The target is a putative amidohydrolase from Fibrobacteraceae, possibly just one domain of it. The site is mostly loops, with a few strand residues and the edge of a helix, and mixes hydrophobic and charged side chains.

Target sequence: MANAYLIQTEPRPNGIEATFSRVREMVLQANPTAGSLILLPEMFATGFLTNPPTASAEDLTSREAPTPRFLQALADETQCAILGGGIEAFASESLPFCNWTGLFKPGKSTPQAFYRKRHPFADEAKHFTAGTKFASFDWQGFSVSPFICFDLRFPEDFRLARASGASLLTVQAEWPTSRALHFKTLLRARAIENQCYVLACSRAGKAFATSSAFGPNGEELLDADSAEKTFCVNLDVSQVNAARANFPLPLPKIHV

Starting 92-residue minibinder: GSDEELDKFFYQLRWFLLRYADEDEAARMRRILESDDPDAADEVLRLLRRIARKNGGRNRKRILRKVKKLGEFYRKNRKELLEFLRRKRRRR

Predicted complex (target, then binder):
Amino acid sequence: MANAYLIQTEPRPNGIEATFSRVREMVLQANPTAGSLILLPEMFATGFLTNPPTASAEDLTSREAPTPRFLQALADETQCAILGGGIEAFASESLPFCNWTGLFKPGKSTPQAFYRKRHPFADEAKHFTAGTKFASFDWQGFSVSPFICFDLRFPEDFRLARASGASLLTVQAEWPTSRALHFKTLLRARAIENQCYVLACSRAGKAFATSSAFGPNGEELLDADSAEKTFCVNLDVSQVNAARANFPLPLPKIHV
Amino acid sequence: GSDEELDKFFYQLRWFLLRYADEDEAARMRRILESDDPDAADEVLRLLRRIARKNGGRNRKRILRKVKKLGEFYRKNRKELLEFLRRKRRRR
Repeated sequence: MANAYLIQTEPRPNGIEATFSRVREMVLQANPTAGSLILLPEMFATGFLTNPPTASAEDLTSREAPTPRFLQALADETQCAILGGGIEAFASESLPFCNWTGLFKPGKSTPQAFYRKRHPFADEAKHFTAGTKFASFDWQGFSVSPFICFDLRFPEDFRLARASGASLLTVQAEWPTSRALHFKTLLRARAIENQCYVLACSRAGKAFATSSAFGPNGEELLDADSAEKTFCVNLDVSQVNAARANFPLPLPKIHV
Repeated sequence: GSDEELDKFFYQLRWFLLRYADEDEAARMRRILESDDPDAADEVLRLLRRIARKNGGRNRKRILRKVKKLGEFYRKNRKELLEFLRRKRRRR
């Protein structure tokens, strides 16, 4: 039995430090049990930026990079694993930015997993390099594979994670309300077809689709509104095992 | 201090590996860094350069400069870096 916390927050107009303070306040107020997993929205500190984000991009190799520093401090303070990210500078040749998430664990100096969004969306693709790798990490008996927003439209990526052993798929997003039906439908589909839990942490506000959670048979585990709040979801890896025993799936061999 | 410089080296190296290395390369680097093998300094540098070349491009000059600095620091401080790792392992 394991708890995940979805921090449905929106960036503060006064800058990333105000957003960090608000996120910390929300997490502490939820009082998460040590060992829990905490998820943040896509680009939680700045919101989703489609123009060149030069002023907001961070050199992740610097200890002065504010987002990794904040996330590591929060992991240490709460004794929880934190899945969060932002905008990476100096990622590649012609597209200098990456949209990323990382796993920050208590007592570590750097993230223990790192994922770059594989499918930049529309104007994002003009300035952001696509990630070429999958990430995977162990948490409370789950094998977890993180994804970001537009990645959700690419079921082959989620299937590869399943074939690699994933039992929990996460989606950090800022997804518009106008396509909220697509968001919720696709999240449920990814849970059903891959026999995984699926958790999505979304930006707060009426302009965005809400955070969601689905079990390995497609059971809806969270009925979220658009308000700025924290949701807690309880996960049980035995439910994944039971779903797979009831309906064994022939999976392709992994070829990269 | 000196421990501060050693810690900075590992921080930058870990981020380099997270950003650019595949799983096999990262695992190999961790094994080399914990090894007493006298050839470790050359192997670290070769592996860093291989990873950098696979991931070069417009930022290639910047990436290769970081690799050169990391390799030089490792070569000069290998004994101290190994002891630093062993101290951190004993605390854990």

All the structures and binding outcomes here come from computation, and none has been measured. Mutations are always in the binder, and each variant is built on and compared with the reference, meaning the best design so far.

After p.Arg14Tyr + p.Trp15Pro + p.Leu18Phe, the binder is predicted to hold the target far more loosely than the starting design does. In the reference's first helix, Arg14 hydrogen-bonds to target Ser109, Leu18 rests on target Pro111 and Phe114, and Trp15 spreads over target Leu60, Thr61, Pro68, Thr110, Pro111 and Phe114. The variant cannot be docked reliably. Proline removes a large ring and tends to disrupt helices, but any of the mutations could contribute.

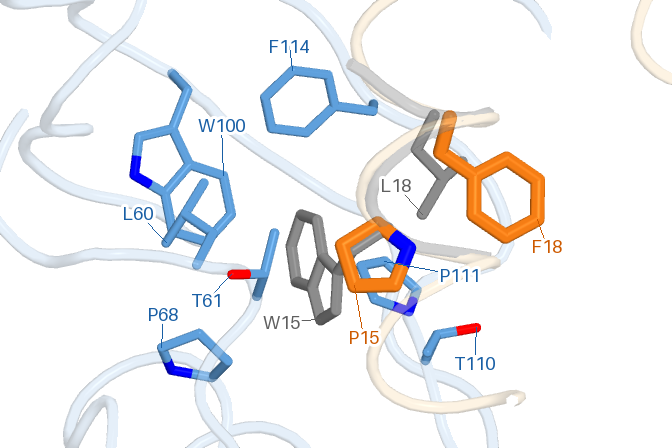
Close-up of p.Trp15Pro + p.Leu18Phe laid onto the earlier pose, with old side chains gray, new ones orange and target residues, including Leu60, Pro111 and Phe114, blue. Here and below, any dashes link polar atoms that lie close in one sampled model; the text follows the consensus of the predictions, so the two can differ.

In the p.Trp15Leu + p.Arg19Gln variant, predicted recognition is poorer than in the reference, with no dependable placement. Leucine cannot match Trp15's breadth or its hydrogen bond to the backbone of target Leu60, and glutamine cannot keep Arg19's salt bridge to target Glu88. This variant alone doesn't say which matters.

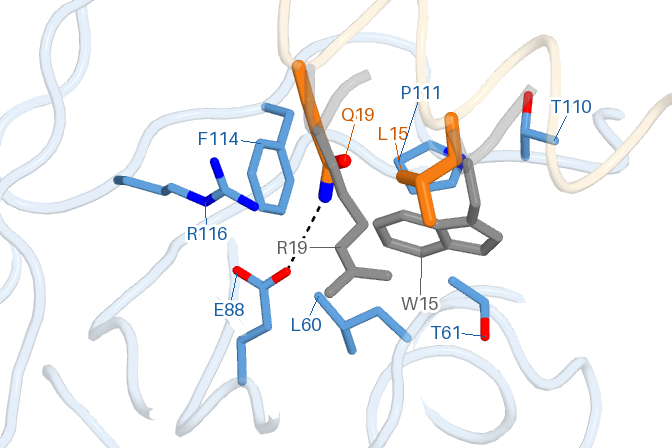
The p.Trp15Leu + p.Arg19Gln mutations near target Leu60, Glu88, Phe114 and Arg116.

With p.Tyr11Ile, predicted binding worsens sharply and the docking becomes uncertain. Tyr11, in helix 1, lies against target Thr61, Ser62, Arg63 and Thr110. A short, branched side chain probably cannot cover that surface as a flat ring does.

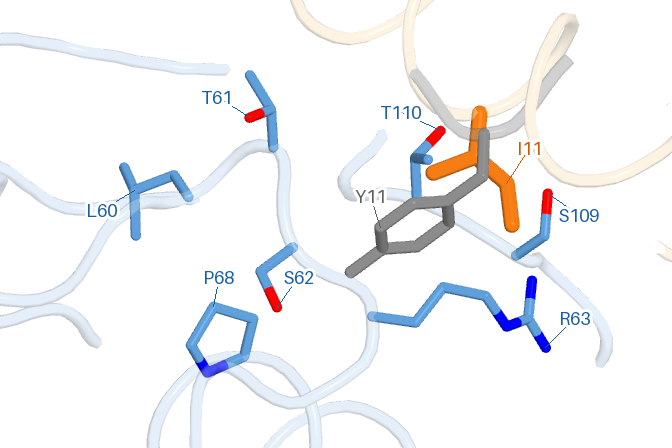
The p.Tyr11Ile mutation beside target Thr61, Ser62, Arg63 and Thr110.

Here's the deal with p.Arg19Gln alone: it is predicted to bind better, and becomes the reference. Arg19 pairs with target Glu88 but also sits near the positive target Arg116. Glutamine hydrogen-bonds to Glu88 and still touches Phe114, so it plausibly keeps the useful contacts without the repulsion. This also points to p.Trp15Leu as the problem in the earlier pair.

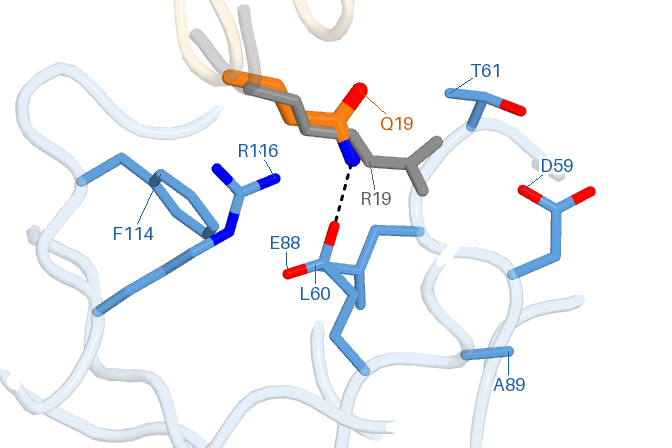
The p.Arg19Gln mutation among target Glu88, Phe114 and Arg116.

After p.Asp7Gln + p.Leu18Met + p.Arg62Lys, the modelled grip is much looser, and no trustworthy complex emerges. In the reference, Asp7 in helix 1 forms a salt bridge with target Arg63, and Arg62 in helix 4 forms one with target Glu93. Neutral glutamine gives up the former, though its effect can't be separated from the others.

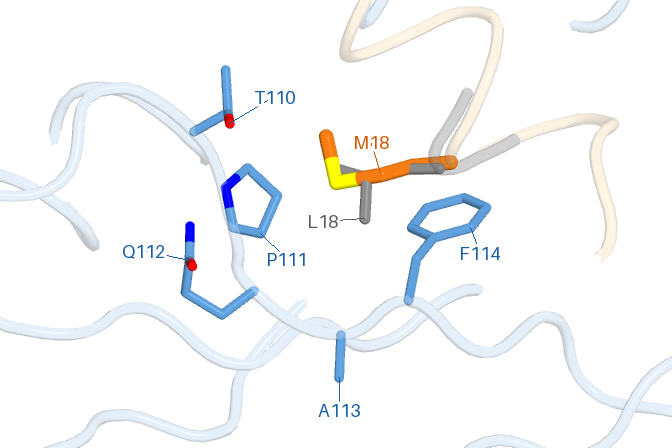
The p.Leu18Met mutation next to target Pro111, Ala113 and Phe114.

In the p.Arg62Val variant, computed recognition improves, so this is the new reference. Valine keeps arginine's contact with target Ala91 but loses the Glu93 salt bridge, and binder Asn59 leaves Ala91. These contacts don't explain the gain, though they suggest the bridge is dispensable.

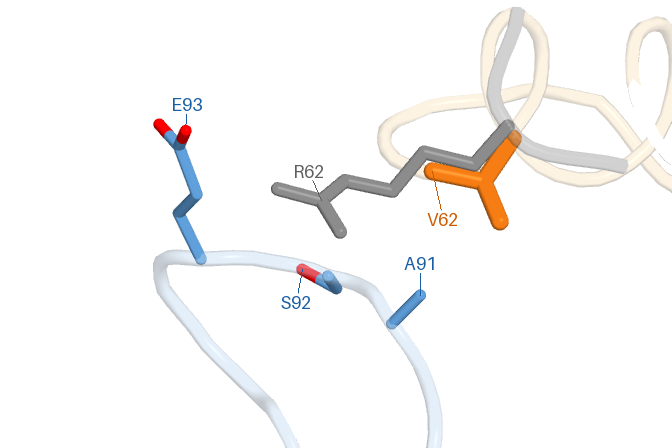
The p.Arg62Val mutation facing target Ala91, Ser92 and Glu93.

With p.Tyr11Phe, predicted binding holds about level, and the reference keeps its tyrosine. Phenylalanine covers target Thr61, Arg63 and Thr110 as tyrosine does here, and also meets Ser62. Taken with the isoleucine result, this suggests the ring matters more than the hydroxyl.

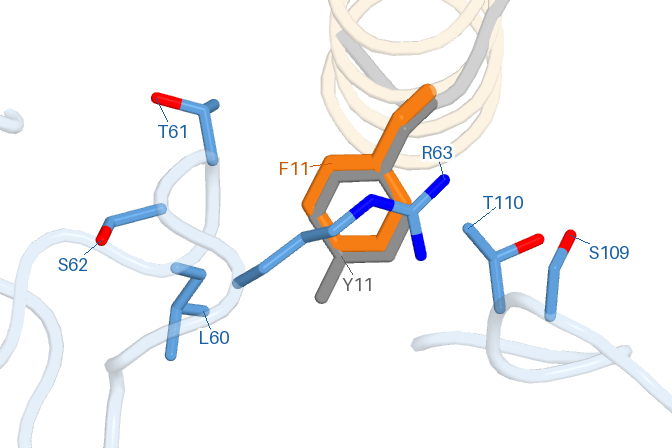
The p.Tyr11Phe mutation alongside target Thr61, Ser62, Arg63 and Thr110.

As for p.Leu18Tyr + p.Asn55Leu + p.Arg58Glu, it is expected to bind far worse, and its position on the target is unresolved. Leu18 fits against target Pro111, Ala113 and Phe114, whereas binder Asn55, in a loop, and Arg58, in helix 4, only graze the target. Crowding by tyrosine is a reasonable but untested guess.

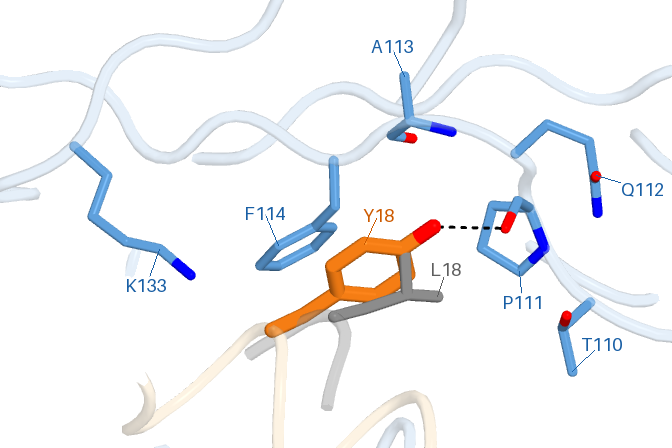
The p.Leu18Tyr mutation by target Pro111, Ala113 and Phe114.

After p.Asp7Leu + p.Trp15Leu + p.Leu18Phe, the predicted hold is far weaker, with no credible docking. The variant removes the charge that pairs with target Arg63, shrinks the central tryptophan and puts a ring in Leu18's place. That fits the earlier suspicion about Trp15, without isolating it.

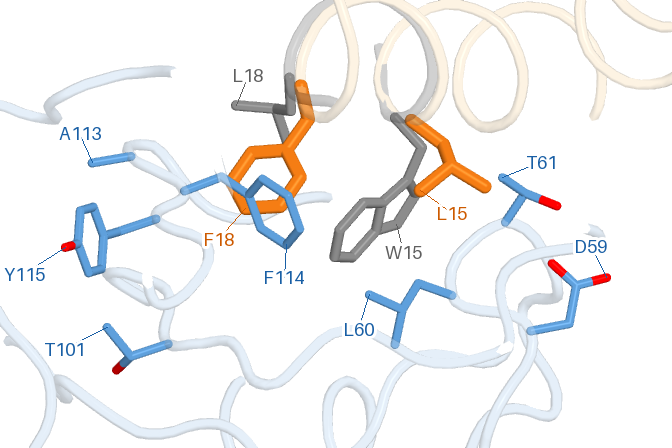
The p.Trp15Leu + p.Leu18Phe mutations laid onto the earlier pose, near target Leu60, Thr61 and Phe114.

In the p.Ala21Leu variant, modelled recognition is poorer. Both side chains, in the loop after helix 1, merely brush target Lys133. The extra bulk gains no contact, and the interface doesn't reveal why it costs anything.

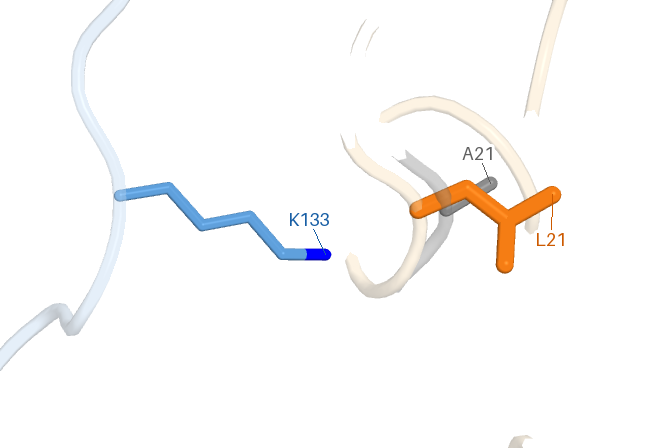
The p.Ala21Leu mutation near target Lys133.

With p.Tyr20Glu + p.Arg58Val + p.Glu83Ala, predicted binding improves, and all three mutations carry forward. At the end of helix 1, Glu20 trades tyrosine's contact with target Phe90 for a salt bridge to target Arg116, keeping the backbone hydrogen bond to Lys133. Val58 settles against target Ser92, while position 83 makes no lasting contact either way.

Binder Asn55 also gains a hydrogen bond to target Lys133, binder Lys61 and Arg65 engage target Glu93, and binder Asn59 leaves Phe90. Matching Arg116's charge is an attractive explanation, but the credit belongs to the set.

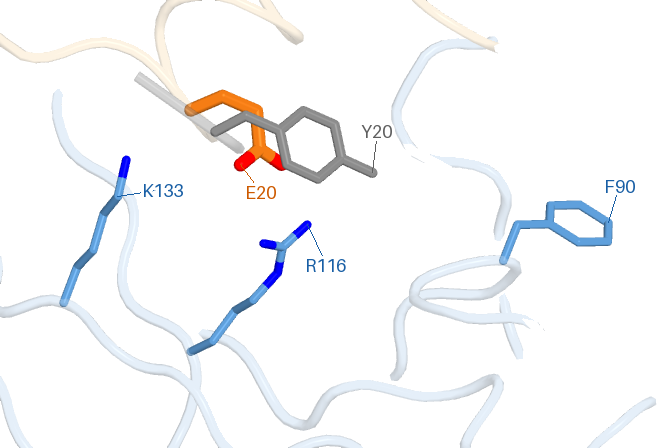
The p.Tyr20Glu mutation among target Phe90, Arg116 and Lys133.

Here's how p.Gln19Leu fares: it is predicted to bind far worse, and cannot be placed with confidence. Leucine is similar in size to glutamine but cannot hydrogen-bond to target Glu88. A greasy group beside that carboxylate and Arg116 is probably a poor match, even with Phe114 nearby.

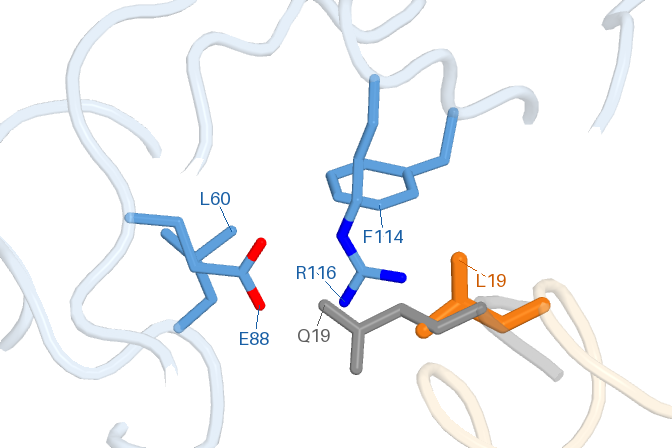
The p.Gln19Leu mutation beside target Glu88, Phe114 and Arg116.

After p.Asp7Glu + p.Leu18Met + p.Arg65Lys, the binder is modelled as holding on more loosely. Met18 keeps leucine's partners, but Glu7 has a backbone hydrogen bond with target Arg63 in place of the salt bridge, and Lys65 in helix 4 loses arginine's bridge to target Glu93. Binder Lys61 also leaves Glu93, while binder Asn59 and Val62 gain target Phe90. Keeping a charge doesn't guarantee keeping its pairing, and the lost bridges may explain the decline.

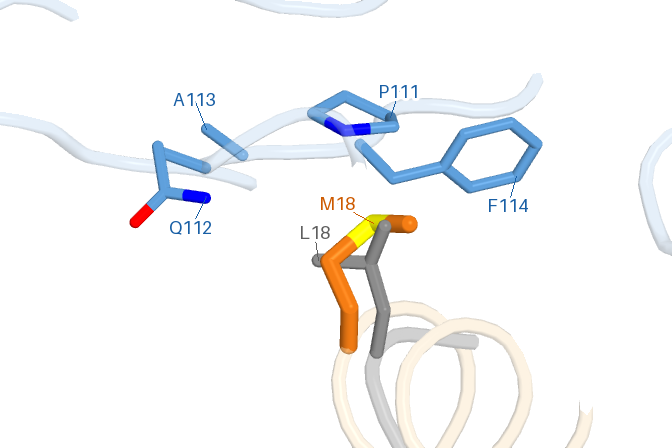
The p.Leu18Met mutation against target Pro111, Gln112, Ala113 and Phe114.

In the p.Gln19Trp variant, predicted recognition is far poorer. Tryptophan touches target Thr61 and Phe114 and makes a backbone hydrogen bond with Lys133, but loses the bond to Glu88. Binder Asn59 gains target Phe90, yet binder Trp15, Glu20 and Lys61 lose target Pro68, Arg116 and Glu93, respectively. The ring seems to displace its neighbors as well as missing a polar partner.

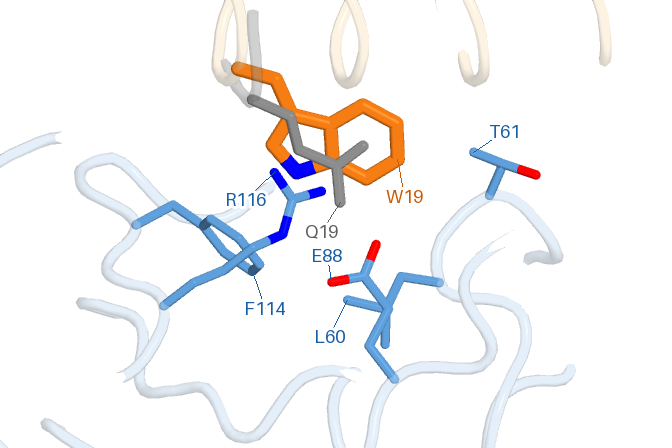
The p.Gln19Trp mutation near target Thr61, Glu88, Phe114 and Arg116.

With p.Tyr11Glu, computed binding worsens greatly, leaving no reliable arrangement. Target Arg63 is close enough to make an acid look tempting, but glutamate gives up the ring lying across target Thr61 to Arg63 and Thr110. As with isoleucine, that loss is the likely cause.

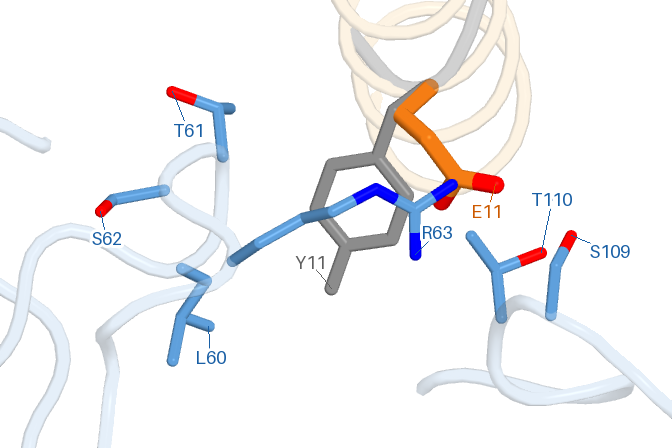
The p.Tyr11Glu mutation laid onto the earlier pose, beside target Thr61, Arg63 and Thr110.

The story with p.Glu23Lys + p.Asn59His is that it is predicted to bind better, and it becomes the reference. In helix 4, Asn59 only skims the target, whereas His59 nestles against target Phe90, Thr129 and Thr132 and hydrogen-bonds to the Ala130 backbone. Binder Val62 gains target Phe90 and binder Arg65 bonds to the Ala91 backbone, while the Glu20 bond to Lys133 and the Lys61 contact with Glu93 disappear.

A polar ring plausibly suits this mixed patch. Position 23, in helix 2, has no steady contact before or after, but its charge reversal could still contribute.

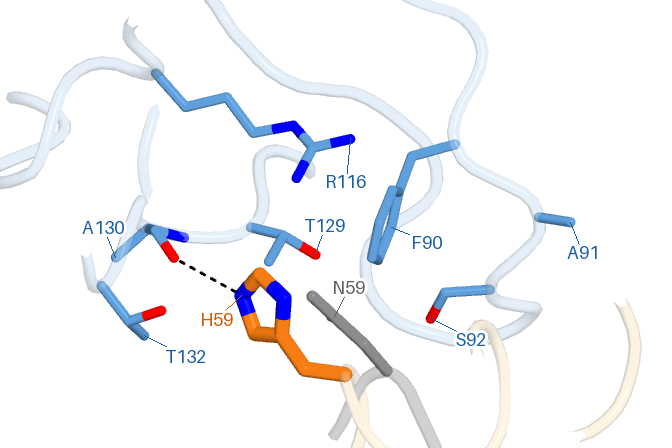
The p.Asn59His mutation among target Phe90, Thr129, Ala130 and Thr132.

That variant is the best overall, with a confidently modelled interface and far better predicted binding than the start. It carries p.Arg19Gln + p.Tyr20Glu + p.Glu23Lys + p.Arg58Val + p.Asn59His + p.Arg62Val + p.Glu83Ala.

Final sequence: GSDEELDKFFYQLRWFLLQEADKDEAARMRRILESDDPDAADEVLRLLRRIARKNGGVHRKVILRKVKKLGEFYRKNRKELLAFLRRKRRRR

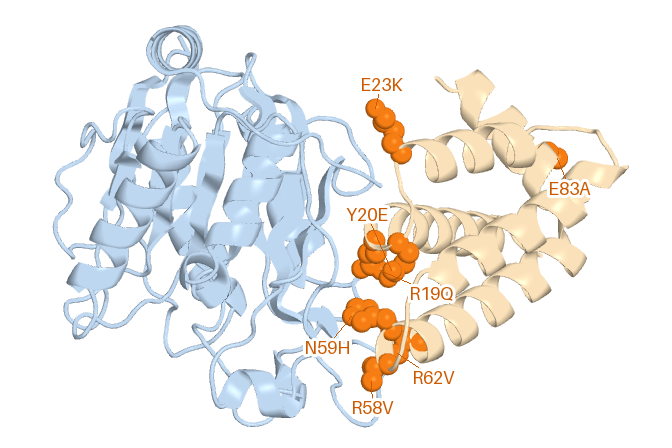
The whole final complex, with the target pale blue, the binder pale orange and side chains that differ from the start as orange spheres.

For this target, the predictions favor a binder whose helix 1 presents an aromatic ring at 11, tryptophan at 15 and leucine at 18 to the surface formed by target Leu60 to Arg63 and Thr110 to Phe114. At 19 they favor glutamine, which can bond to target Glu88 without repelling Arg116. On helix 4, they prefer compact valine to arginine at 62, beside target Phe90 and Ser92.

With support only from combined mutations, they also favor binder Asp7 opposite target Arg63, Glu20 opposite Arg116, Val58 by Ser92, and His59 against Phe90 and the loop around Ala130. The things to avoid are losing the ring at 11, putting a hydrophobic or positive side chain at 19, enlarging Ala21 to leucine and, less certainly, shrinking Trp15 or placing an aromatic at 18.